# Fitting an antibody to a charged surface on an ArsR-type protein

How does an antibody grip a surface crowded with charges that water already solvates well? This mostly helical site, on a bacterial HTH arsR-type domain-containing protein, mixes lysine, arginine and acidic side chains with methionine, leucine and tyrosine. A binder must cover the greasy parts while finding partners for the charges it buries.

Target: MNFTINDFDEEKLYDLADLFKIFGDTTRIKILYMLRKGELCVNDVAQELHMTQSAVSHQLKILRQSKLVRNRREGKSLFYSLNDDHVVTIIDQGMEHICE

Starting antibody Fv: VH: QVQLVQSGAEVKKPGASVKVSCKAFGYTSTSYLMHWVRQAPGQGLEWVGWILISSGTARYAQKFQGRVTMTRDTSISTAYMELSRLRSDDTAVYYCAREELSFFYPKGSYWGQGTMVTVSS VL: DIQMTQSPSSVSASVGDRVTIACQASQSVLKYLNWYQQRPGKAPQLLIYKASSLQSGVPSRFSGSGSGTDFTLTINSLQPEDFATYYCQQDYSLPYTFGGGTKLEIK

Backbone model:
């Protein structure tokens, strides 16, 4: 991707800052890491993280509104996946930095 | 420190089913994926799928979809893989492999000893 | 499915040699590439994860490099216990896939 001055308007800078605020939560980081392993439903995440389904649904709504995850319905269940595999790469780079 | 012990060798006829078990020993949690990987004689490794131990949700490679079922019983620390409607090209050693869900530490990776499944007429 | 191609399929080397094994993915897997060692009659063992991170207990003579589609496993100063088959494996996307393997034989 080639950047020009026109790619860095103020609206894009606000969007980027808001994105990093979404990553500033350990629960959301854990959810994103789990979803890199494959598509999961709310119950899967809730059982793994020892959270209520309503709490997990709330976090997934935040992640979906930020376009970090997407969902699809299959019967009675909603399944979530990463919207873009590069999402977790940001987390991985942060982890690499703090483990130096 | 974690050891995975698999059930013994199986000989099956085409059309039958086989269920391989994988029991974990040592200090363990339920926060892991159990992978199943097979290896035909003289051949390379092939991923069959994984099961998320905490919830029991599994994901399979497409070629096995509809013929494989992965389950677990957390009360006895055991994972299972059942493969149905066997055919001769299912002859392979089947391995379980445990991937720890670690967010901040090097992840543990542990393999069972393998279970030979032979499918012959 | 992401195809993983290893080369060479086999290599003969002597104790003390330096050996390099290549792995190429059919599309980018970023850094989500693992290396396994399999000794005859044994289960595979993880050597390297995320392309270059050494698994606990693995000797420092093993190293990995690369990203995207091209990856390399290097063994410096080969030891007798290193004669085995080596597999690369991507865990970028389902289904996870392995390379065809590289058999390292004593010369």
């Amino acid at each position: 991707m080639n950047f020009t001055i026109n790619d860095f308007d103020e609206e894009k800078l606000y969007d980027l800052a808001d994105l990093f605020k979404i990553f500033g939560d350990t629960t959301r980081i854990k959810i994103l890491y789990m979803l890199r392993k494959g598509e999961l439903c709310v119950n899967d995440v809730a059982q793994e993280l020892h959270m209520t389904q309503s709490a997990v649904s709330h976090q997934l709504k935040i992640l979906r509104q930020s376009k970090l995850v997407r969902n699809r319905r299959e019967g009675k269940s909603l399944f979530y996946s990463l919207n873009d595999d590069h999402v977790v790469t940001i987390i991985d780079q942060g982890m690499e930095h703090i483990c130096e | 420190q974690v050891q995975l012990v698999q059930s013994g060798a199986e000989v099956k006829k085409p059309g039958a089913s086989v269920k391989v078990s994988c029991k974990a020993f040592g200090y363990t949690s339920t926060s892991y994926l159990m992978h199943w990987v097979r290896q035909a004689p003289g051949q390379g490794l092939e991923w069959v799928g994984w099961i998320l131990i905490s919830s029991g949700t599994a994901r399979y490679a497409q070629k096995f979809q509809g013929r494989v079922t992965m389950t677990r019983d957390t009360s006895i620390s055991t994972a299972y893989m059942e493969l149905s409607r066997l055919r001769s090209d299912d002859t392979a050693v089947y391995y379980c492999a445990r991937e720890e869900l670690s967010f901040f530490y090097p992840k543990g990776s542990y393999w069972g000893q393998g279970t030979m499944v032979t499918v012959s007429s | 499915d992401i195809q993983m191609t290893q080369s060479p399929s086999s290599v003969s080397a002597s104790v003390g040699d330096r050996v390099t094994i290549a792995c190429q993915a059919s599309q980018s897997v970023l850094k989500y590439l693992n290396w396994y060692q399999q000794r005859p009659g044994k289960a595979p063992q993880l050597l390297i994860y995320k392309a270059s991170s050494l698994q606990s207990g693995v000797p420092s003579r093993f190293s990995g490099s690369g990203s995207g589609t091209d990856f390399t496993l290097t063994i410096n100063s080969l030891q007798p216990e290193d004669f085995a088959t080596y597999y690369c494996q991507q865990d970028y996307s389902l289904p996870y896939t392995f390379g065809g393997g590289t058999k390292l034989e004593i010369k």

All structures and binding outcomes here are computed, with no experiment behind them. Numbering is sequential along each chain. Antibody residues carry VH or VL, and unlabelled residues belong to the target. Each trial mutates the incumbent, the best design so far.

## Trial 1: VH L33F+S109I, VL Y92F+L94E

VH L33 rests on K37, VL Y92 contacts R36 and D85, VL L94 grazes K37 and G38, and VH S109 has no steady partner. What if all four change?

Prediction: Binding is expected to diminish sharply. No reliable pose emerges, so the cause is unclear.

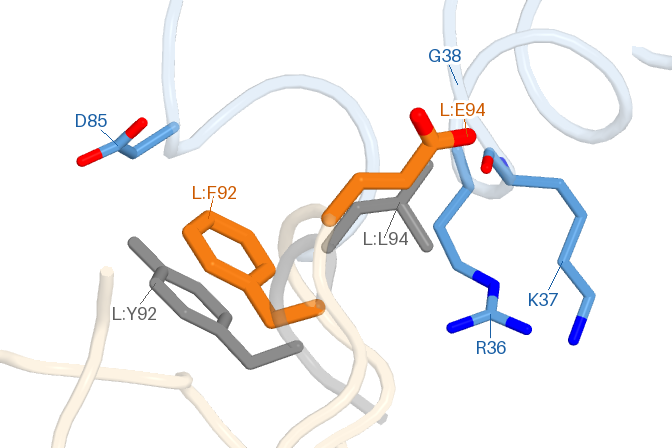
VL Y92F+L94E near R36, K37, G38 and D85, with old side chains gray, new ones orange and target residues blue. Throughout, dashed lines are the polar contacts of just the one model drawn; the text counts only contacts that most of the models share.

## Trial 2: VL Y32A

VL Y32 lies against R36 and hydrogen-bonds to D92. What does alanine do here?

Prediction: The mutation is predicted to be harmful. Both contacts vanish, and VL D91 trades its backbone bond to R36 for a K37 salt bridge. Alanine is probably too short to span R36 and D92.

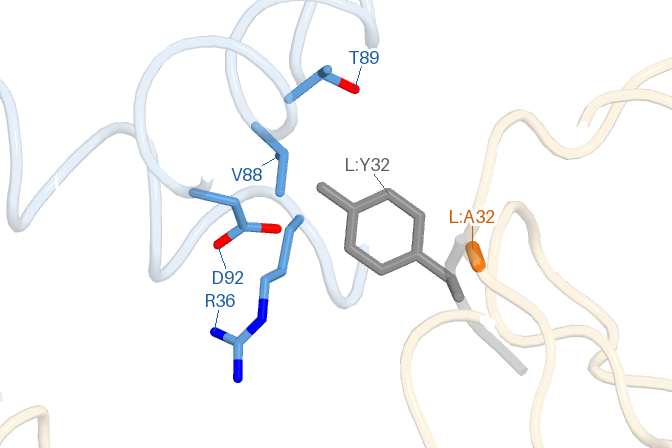
VL Y32A beside R36, V88, T89 and D92.

## Trial 3: VH S54Y+S102F+S109I, VL Y92L

VH S54 hydrogen-bonds to E48, VL Y92 contacts R36 and D85, and VH S102 and VH S109 lack steady partners. How do their replacements fare?

Prediction: Together they are predicted to boost binding, and all carry forward. VH F102 settles against K30, Y33, M34 and L49, VH Y54 meets E48 and H50, and VL L92 keeps only D85. VH I109 stays unengaged. Covering the greasy patch plausibly helps, though no mutation is isolated.

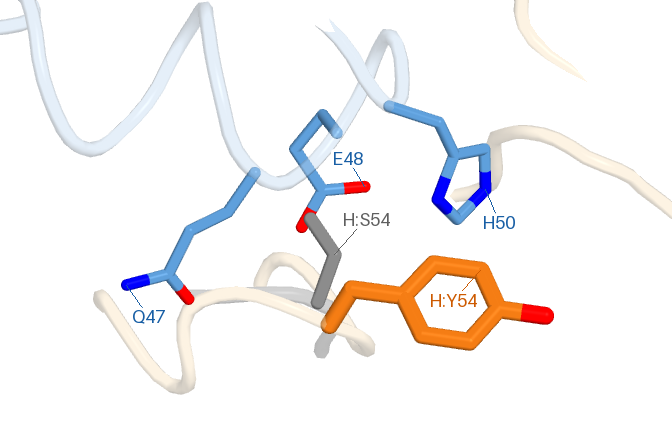
VH S54Y beside Q47, E48 and H50.

## Trial 4: VH R59G, VL L30I+D91M

VH R59 bonds to the E39 backbone, VL L30 touches D85 and H86, and VL D91 salt-bridges R36. What follows from nonpolar substitutes?

Prediction: They are predicted to be severely damaging. The complex cannot be modelled confidently, but losing polar partners for R36 and E39 may contribute.

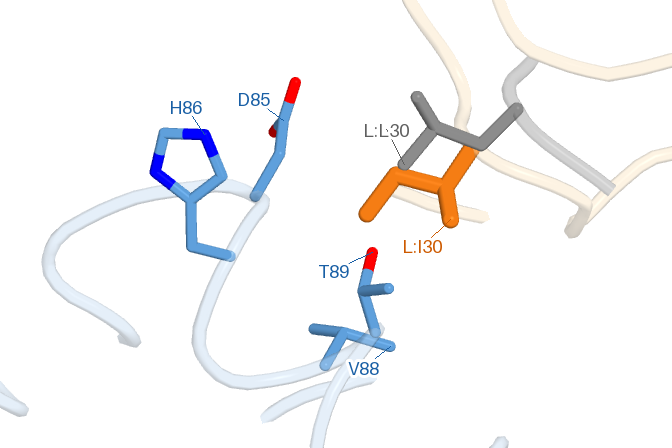
VL L30I near D85, H86, V88 and T89.

## Trial 5: VH Y54I+F102S, VL L94R

VH Y54 contacts E48 and H50, VH F102 covers the M34 patch, and VL L94 brushes K37. What if both rings go and arginine arrives?

Prediction: Modelled binding diminishes greatly, with no dependable pose. An uncovered patch or repulsion from K37 could be responsible.

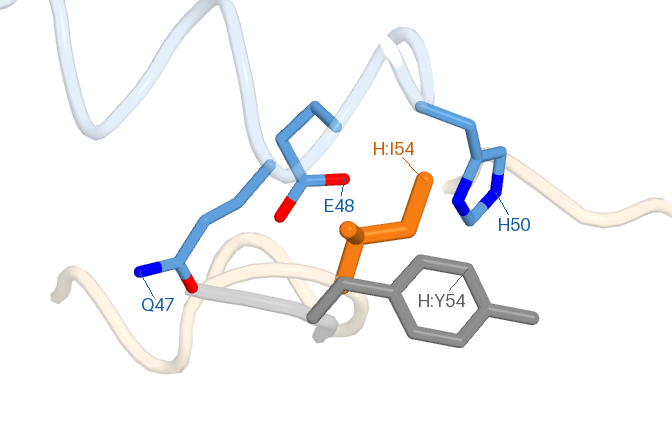
VH Y54I, overlaid on the earlier pose, near Q47, E48 and H50.

## Trial 6: VH Y54R, VL V29I+Y96F

VH Y54 lies against E48 and H50, VL Y96 skims R36 and K37, and VL V29 has no steady contact. What does this combination do?

Prediction: It is predicted to be advantageous and becomes the incumbent. VH R54 hydrogen-bonds to H50 and the E48 backbone, VL F96 presses against K37, and VL I29 remains unengaged. VH S31 and VH S55 regain bonds to E48 and D44 lost in trial 3. Either region could explain the gain.

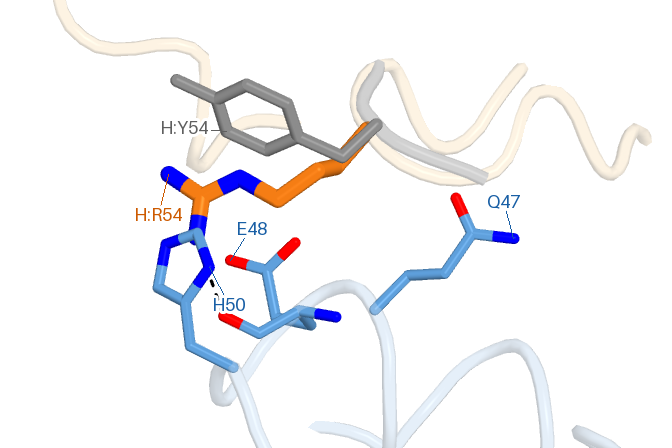
VH Y54R beside Q47, E48 and H50.

## Trial 7: VH S31T+R54Y+T57L+L101I

VH S31, VH R54 and VH L101 all contact E48, while VH T57 hydrogen-bonds to D44. How does this acidic stretch take new neighbours?

Prediction: The set is predicted to be very harmful. VH T31 and VH I101 lose E48, VH Y54 holds only H50, and VH L57 touches D44 without bonding. The carboxylates probably miss their hydrogen-bond donors.

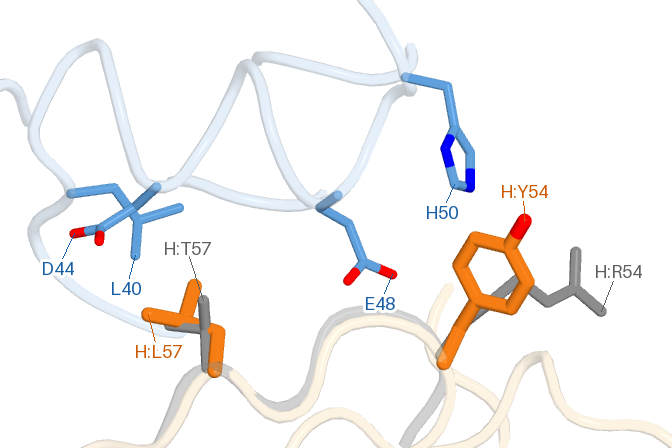
VH R54Y+T57L near L40, D44, E48 and H50, with the old binder overlaid on the new pose.

## Trial 8: VH T57I+F104L, VL D91S+L92Y

VH T57 bonds to D44, VH F104 covers Y33 and M95, VL D91 pairs with R36 and K37, and VL L92 touches D85. What comes of replacing them?

Prediction: Binding is predicted to diminish steeply. VH L104 shifts from M95 toward R36, I91 and D92, and VL Y92 bonds to R36 through its backbone. VH I57 loses the hydrogen bond and VL S91 the salt bridges, which likely outweighs the new contacts.

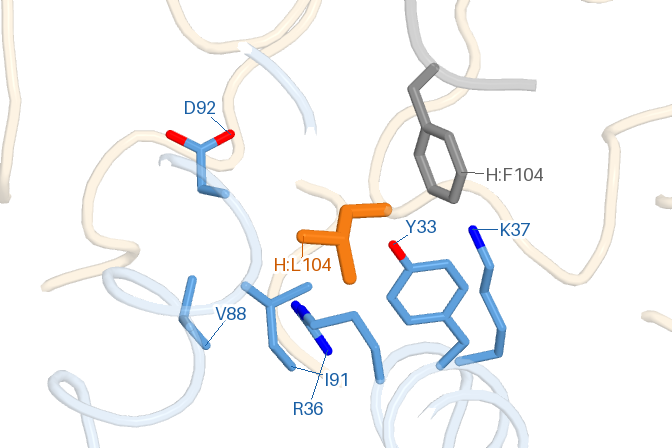
VH F104L near Y33, R36, I91 and D92, with the old binder overlaid on the new pose.

## Trial 9: VH R54S

VH R54 reaches Q47, H50 and the E48 backbone. What happens when the original serine returns?

Prediction: The reversal is predicted to be helpful and is kept. Serine contacts just E48, hydrogen-bonding to it. A short donor may cost less to hold still than a flexible arginine.

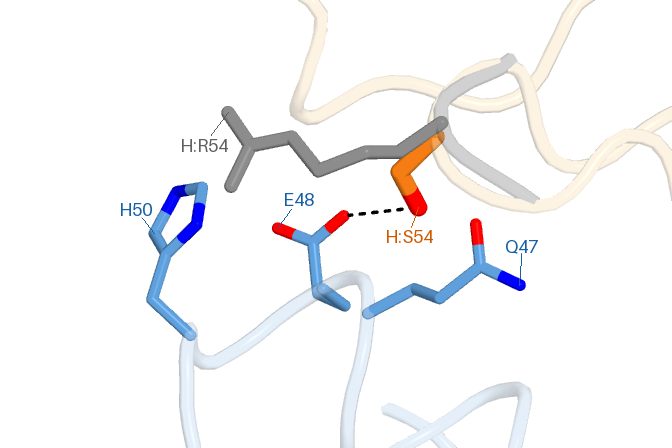
VH R54S beside Q47, E48 and H50.

## Trial 10: VH Y105G, VL I29V+L94I

VH Y105 lies across M95, E96 and C99, VL L94 grazes K37 and G38, and VL I29 has no steady partner. What do glycine and two conservative swaps bring?

Prediction: The computed effect is damaging. VH G105 loses those contacts while the VL positions change little, so the missing ring is the likeliest cause.

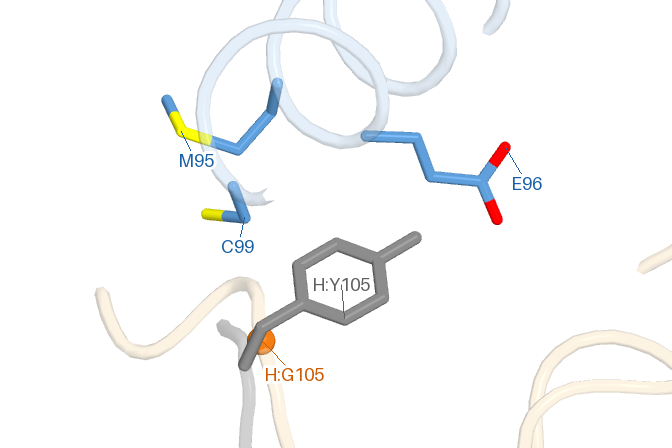
VH Y105G beside M95, E96 and C99.

## Trial 11: VH T30V+A58T+F102S+Y105W

VH F102 covers K30 and M34, VH Y105 spans M95, E96 and C99, VH T30 skims E48, and VH A58 is unengaged. How does this reshaping fare?

Prediction: It is predicted to be highly damaging. VH S102 disengages and VH W105 merely brushes C99, while the other two gain nothing. Both patches appear to lose their cover.

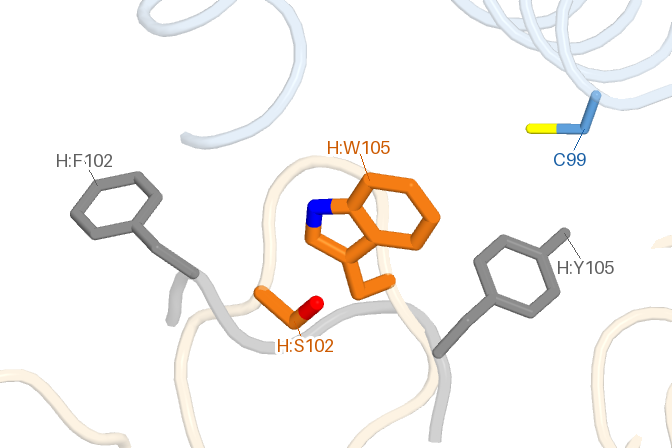
VH Y105W+F102S with C99, the old binder overlaid on the new pose.

## Trial 12: VL L30M+Y32F+F96Y

VL L30 touches D85, VL Y32 bonds to D92, and VL F96 rests on K37. What if methionine enters and a hydroxyl switches rings?

Prediction: Expected binding diminishes greatly. VL M30 keeps D85, but VL F32 cannot hydrogen-bond to D92, VL Y96 hardly reaches K37, and VL D91 loses its K37 bridge. Hydroxyl placement seems to matter.

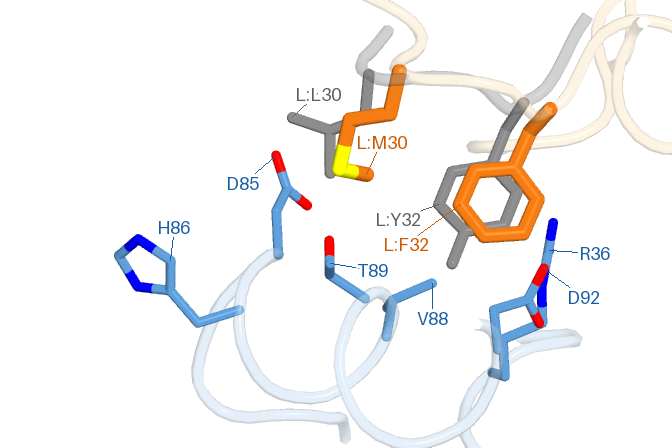
VL Y32F+L30M near R36, D85, V88 and D92.

## Trial 13: VH W50E+F102M, VL D91W

VH W50 holds K37, VH F102 covers K30 and M34, and VL D91 pairs with R36 and K37. What if acid and tryptophan trade places, alongside a new methionine?

Prediction: The mutations are predicted to be very harmful. No trustworthy pose results, so disruption around K37 is only a guess.

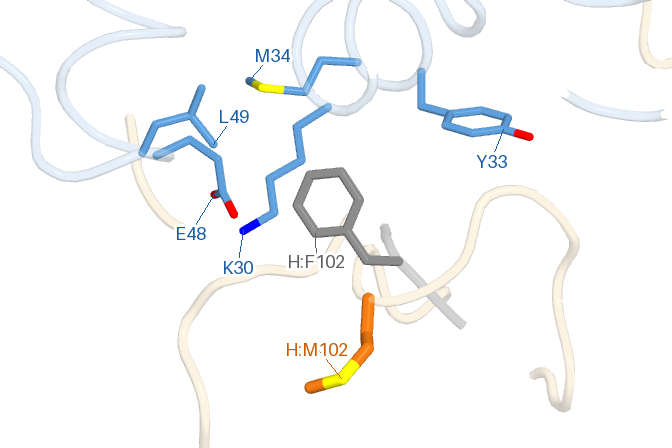
VH F102M, overlaid on the earlier pose, near K30, Y33, M34 and L49.

## Trial 14: VH L33W+L52A+F104W, VL F96D

VH L33 and VL F96 flank K37, VH L52 touches L40, and VH F104 meets Y33 and M95. What do altered sizes and an added acid achieve?

Prediction: They are predicted to diminish binding sharply. VL D96 salt-bridges K37 and VH W104 bonds to Y33 and D92, but VH A52 loses L40. VH W33 contacts R36 and K37, perhaps displacing VH W50, which lets go of K37.

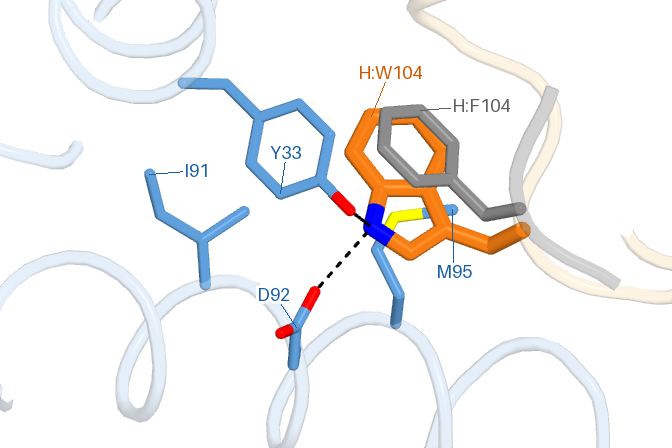
VH F104W beside Y33, I91, D92 and M95.

## Trial 15: VH S31I+L33R, VL F96Y

VH S31 bonds to E48, while VH L33 and VL F96 border K37. What results from changing all three?

Prediction: The outcome is computed to be severely damaging, and the pose is uncertain. Arginine may repel K37, and an isoleucine side chain cannot hydrogen-bond to E48.

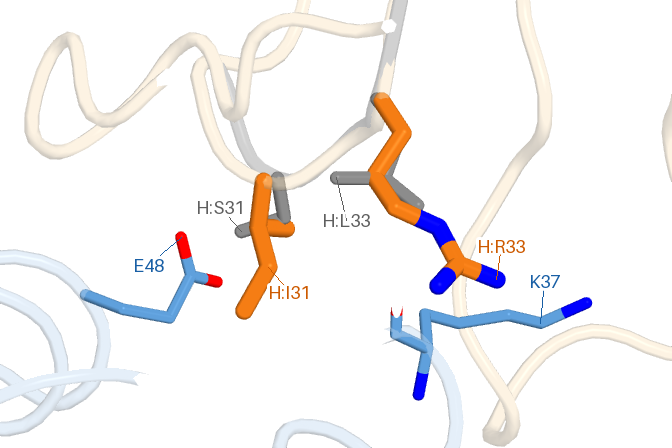
VH S31I+L33R, overlaid on the earlier pose, near K37 and E48.

## Trial 16: VH F102L+Y105E+P106Y, VL S93R

VH F102 and VH Y105 cover the M34 and M95 patches, while VH P106 and VL S93 lack steady partners. How does this exchange fare?

Prediction: It is predicted to be harmful. VL R93 salt-bridges D85, VH L102 trades M34 for Y33, VH E105 keeps only C99, and VH Y106 adds no contact. The new ion pair probably cannot repay the lost aromatic cover.

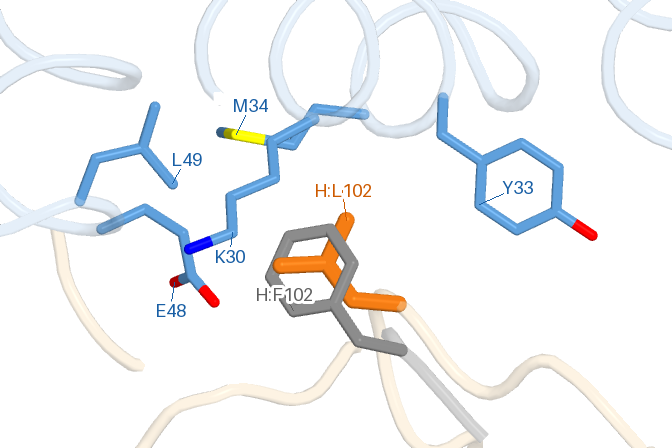
VH F102L near K30, Y33, M34 and L49.

## Trial 17: VH F104R

VH F104 sits against Y33 and M95. What does arginine do there?

Prediction: Modelled binding diminishes. Arginine finds no steady partner, and VH Y105 slips off M95 and E96, although VH F103 picks up M95. This greasy spot likely suits a ring better than a charge.

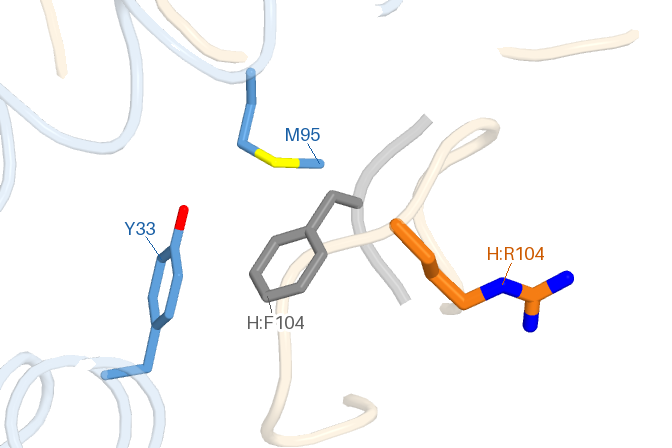
VH F104R beside Y33 and M95.

## Trial 18: VH L101K+F104G, VL L92V

VH L101 touches E48, VH F104 covers Y33 and M95, and VL L92 meets D85. What do lysine and two smaller residues offer?

Prediction: The trio is predicted to be damaging. VH K101 salt-bridges E48 and VL V92 keeps D85, but VH G104 only grazes Y33 and VH S31 loses E48. Removing the ring may again be costly.

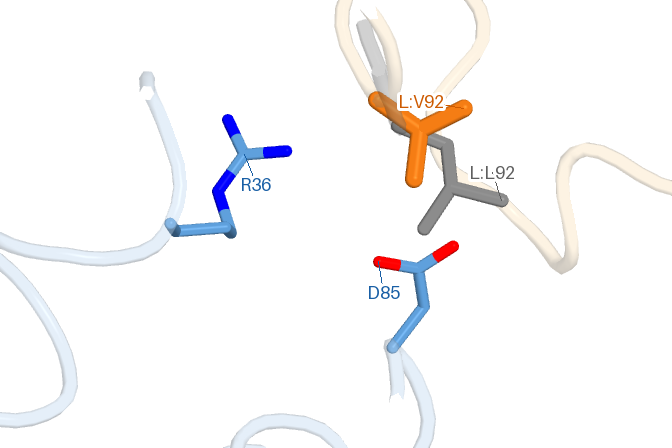
VL L92V beside R36 and D85.

## Which design stands at the end?

The incumbent from trial 9 is the overall best and is predicted to bind far better than the start. It carries VH S102F+S109I and VL V29I+Y92L+Y96F, none of which is tested alone.

Final sequence: VH: QVQLVQSGAEVKKPGASVKVSCKAFGYTSTSYLMHWVRQAPGQGLEWVGWILISSGTARYAQKFQGRVTMTRDTSISTAYMELSRLRSDDTAVYYCAREELFFFYPKGIYWGQGTMVTVSS VL: DIQMTQSPSSVSASVGDRVTIACQASQSILKYLNWYQQRPGKAPQLLIYKASSLQSGVPSRFSGSGSGTDFTLTINSLQPEDFATYYCQQDLSLPFTFGGGTKLEIK

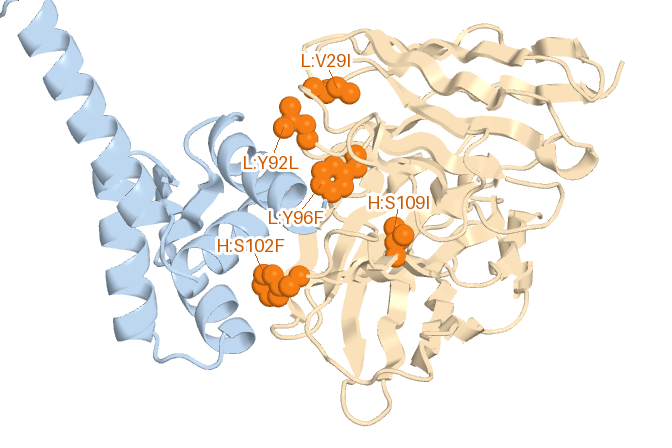
The final complex, with the target pale blue, the binder pale orange and side chains that differ from the start as orange spheres.

## What does this target want?

Around R36 and K37, the predictions favor an acid in a largely hydrophobic setting. VH E99 and VL D91 supply salt bridges, while VH L33, VH W50 and VL F96 surround the lysine. VL Y32 spans R36 and D92 with its ring and hydroxyl, and VL K50 pairs with D92.

Facing D44 and E48, they favor small hydroxyl donors: VH S31, VH S54, VH S55 and VH T57. Over the patches around M34, Y33 and M95, they favor the aromatic VH F102, VH F104 and VH Y105.

The predictions argue against stripping those rings, removing the acid at VL 91, or crowding K37 with bulk or positive charge. No added salt bridge rescues a design that also loses aromatic contacts. The evidence is most direct for VL Y32, VH S54 and VH F104, each tested by a single mutation, and the rest is inferred from combined mutations and modelled contacts.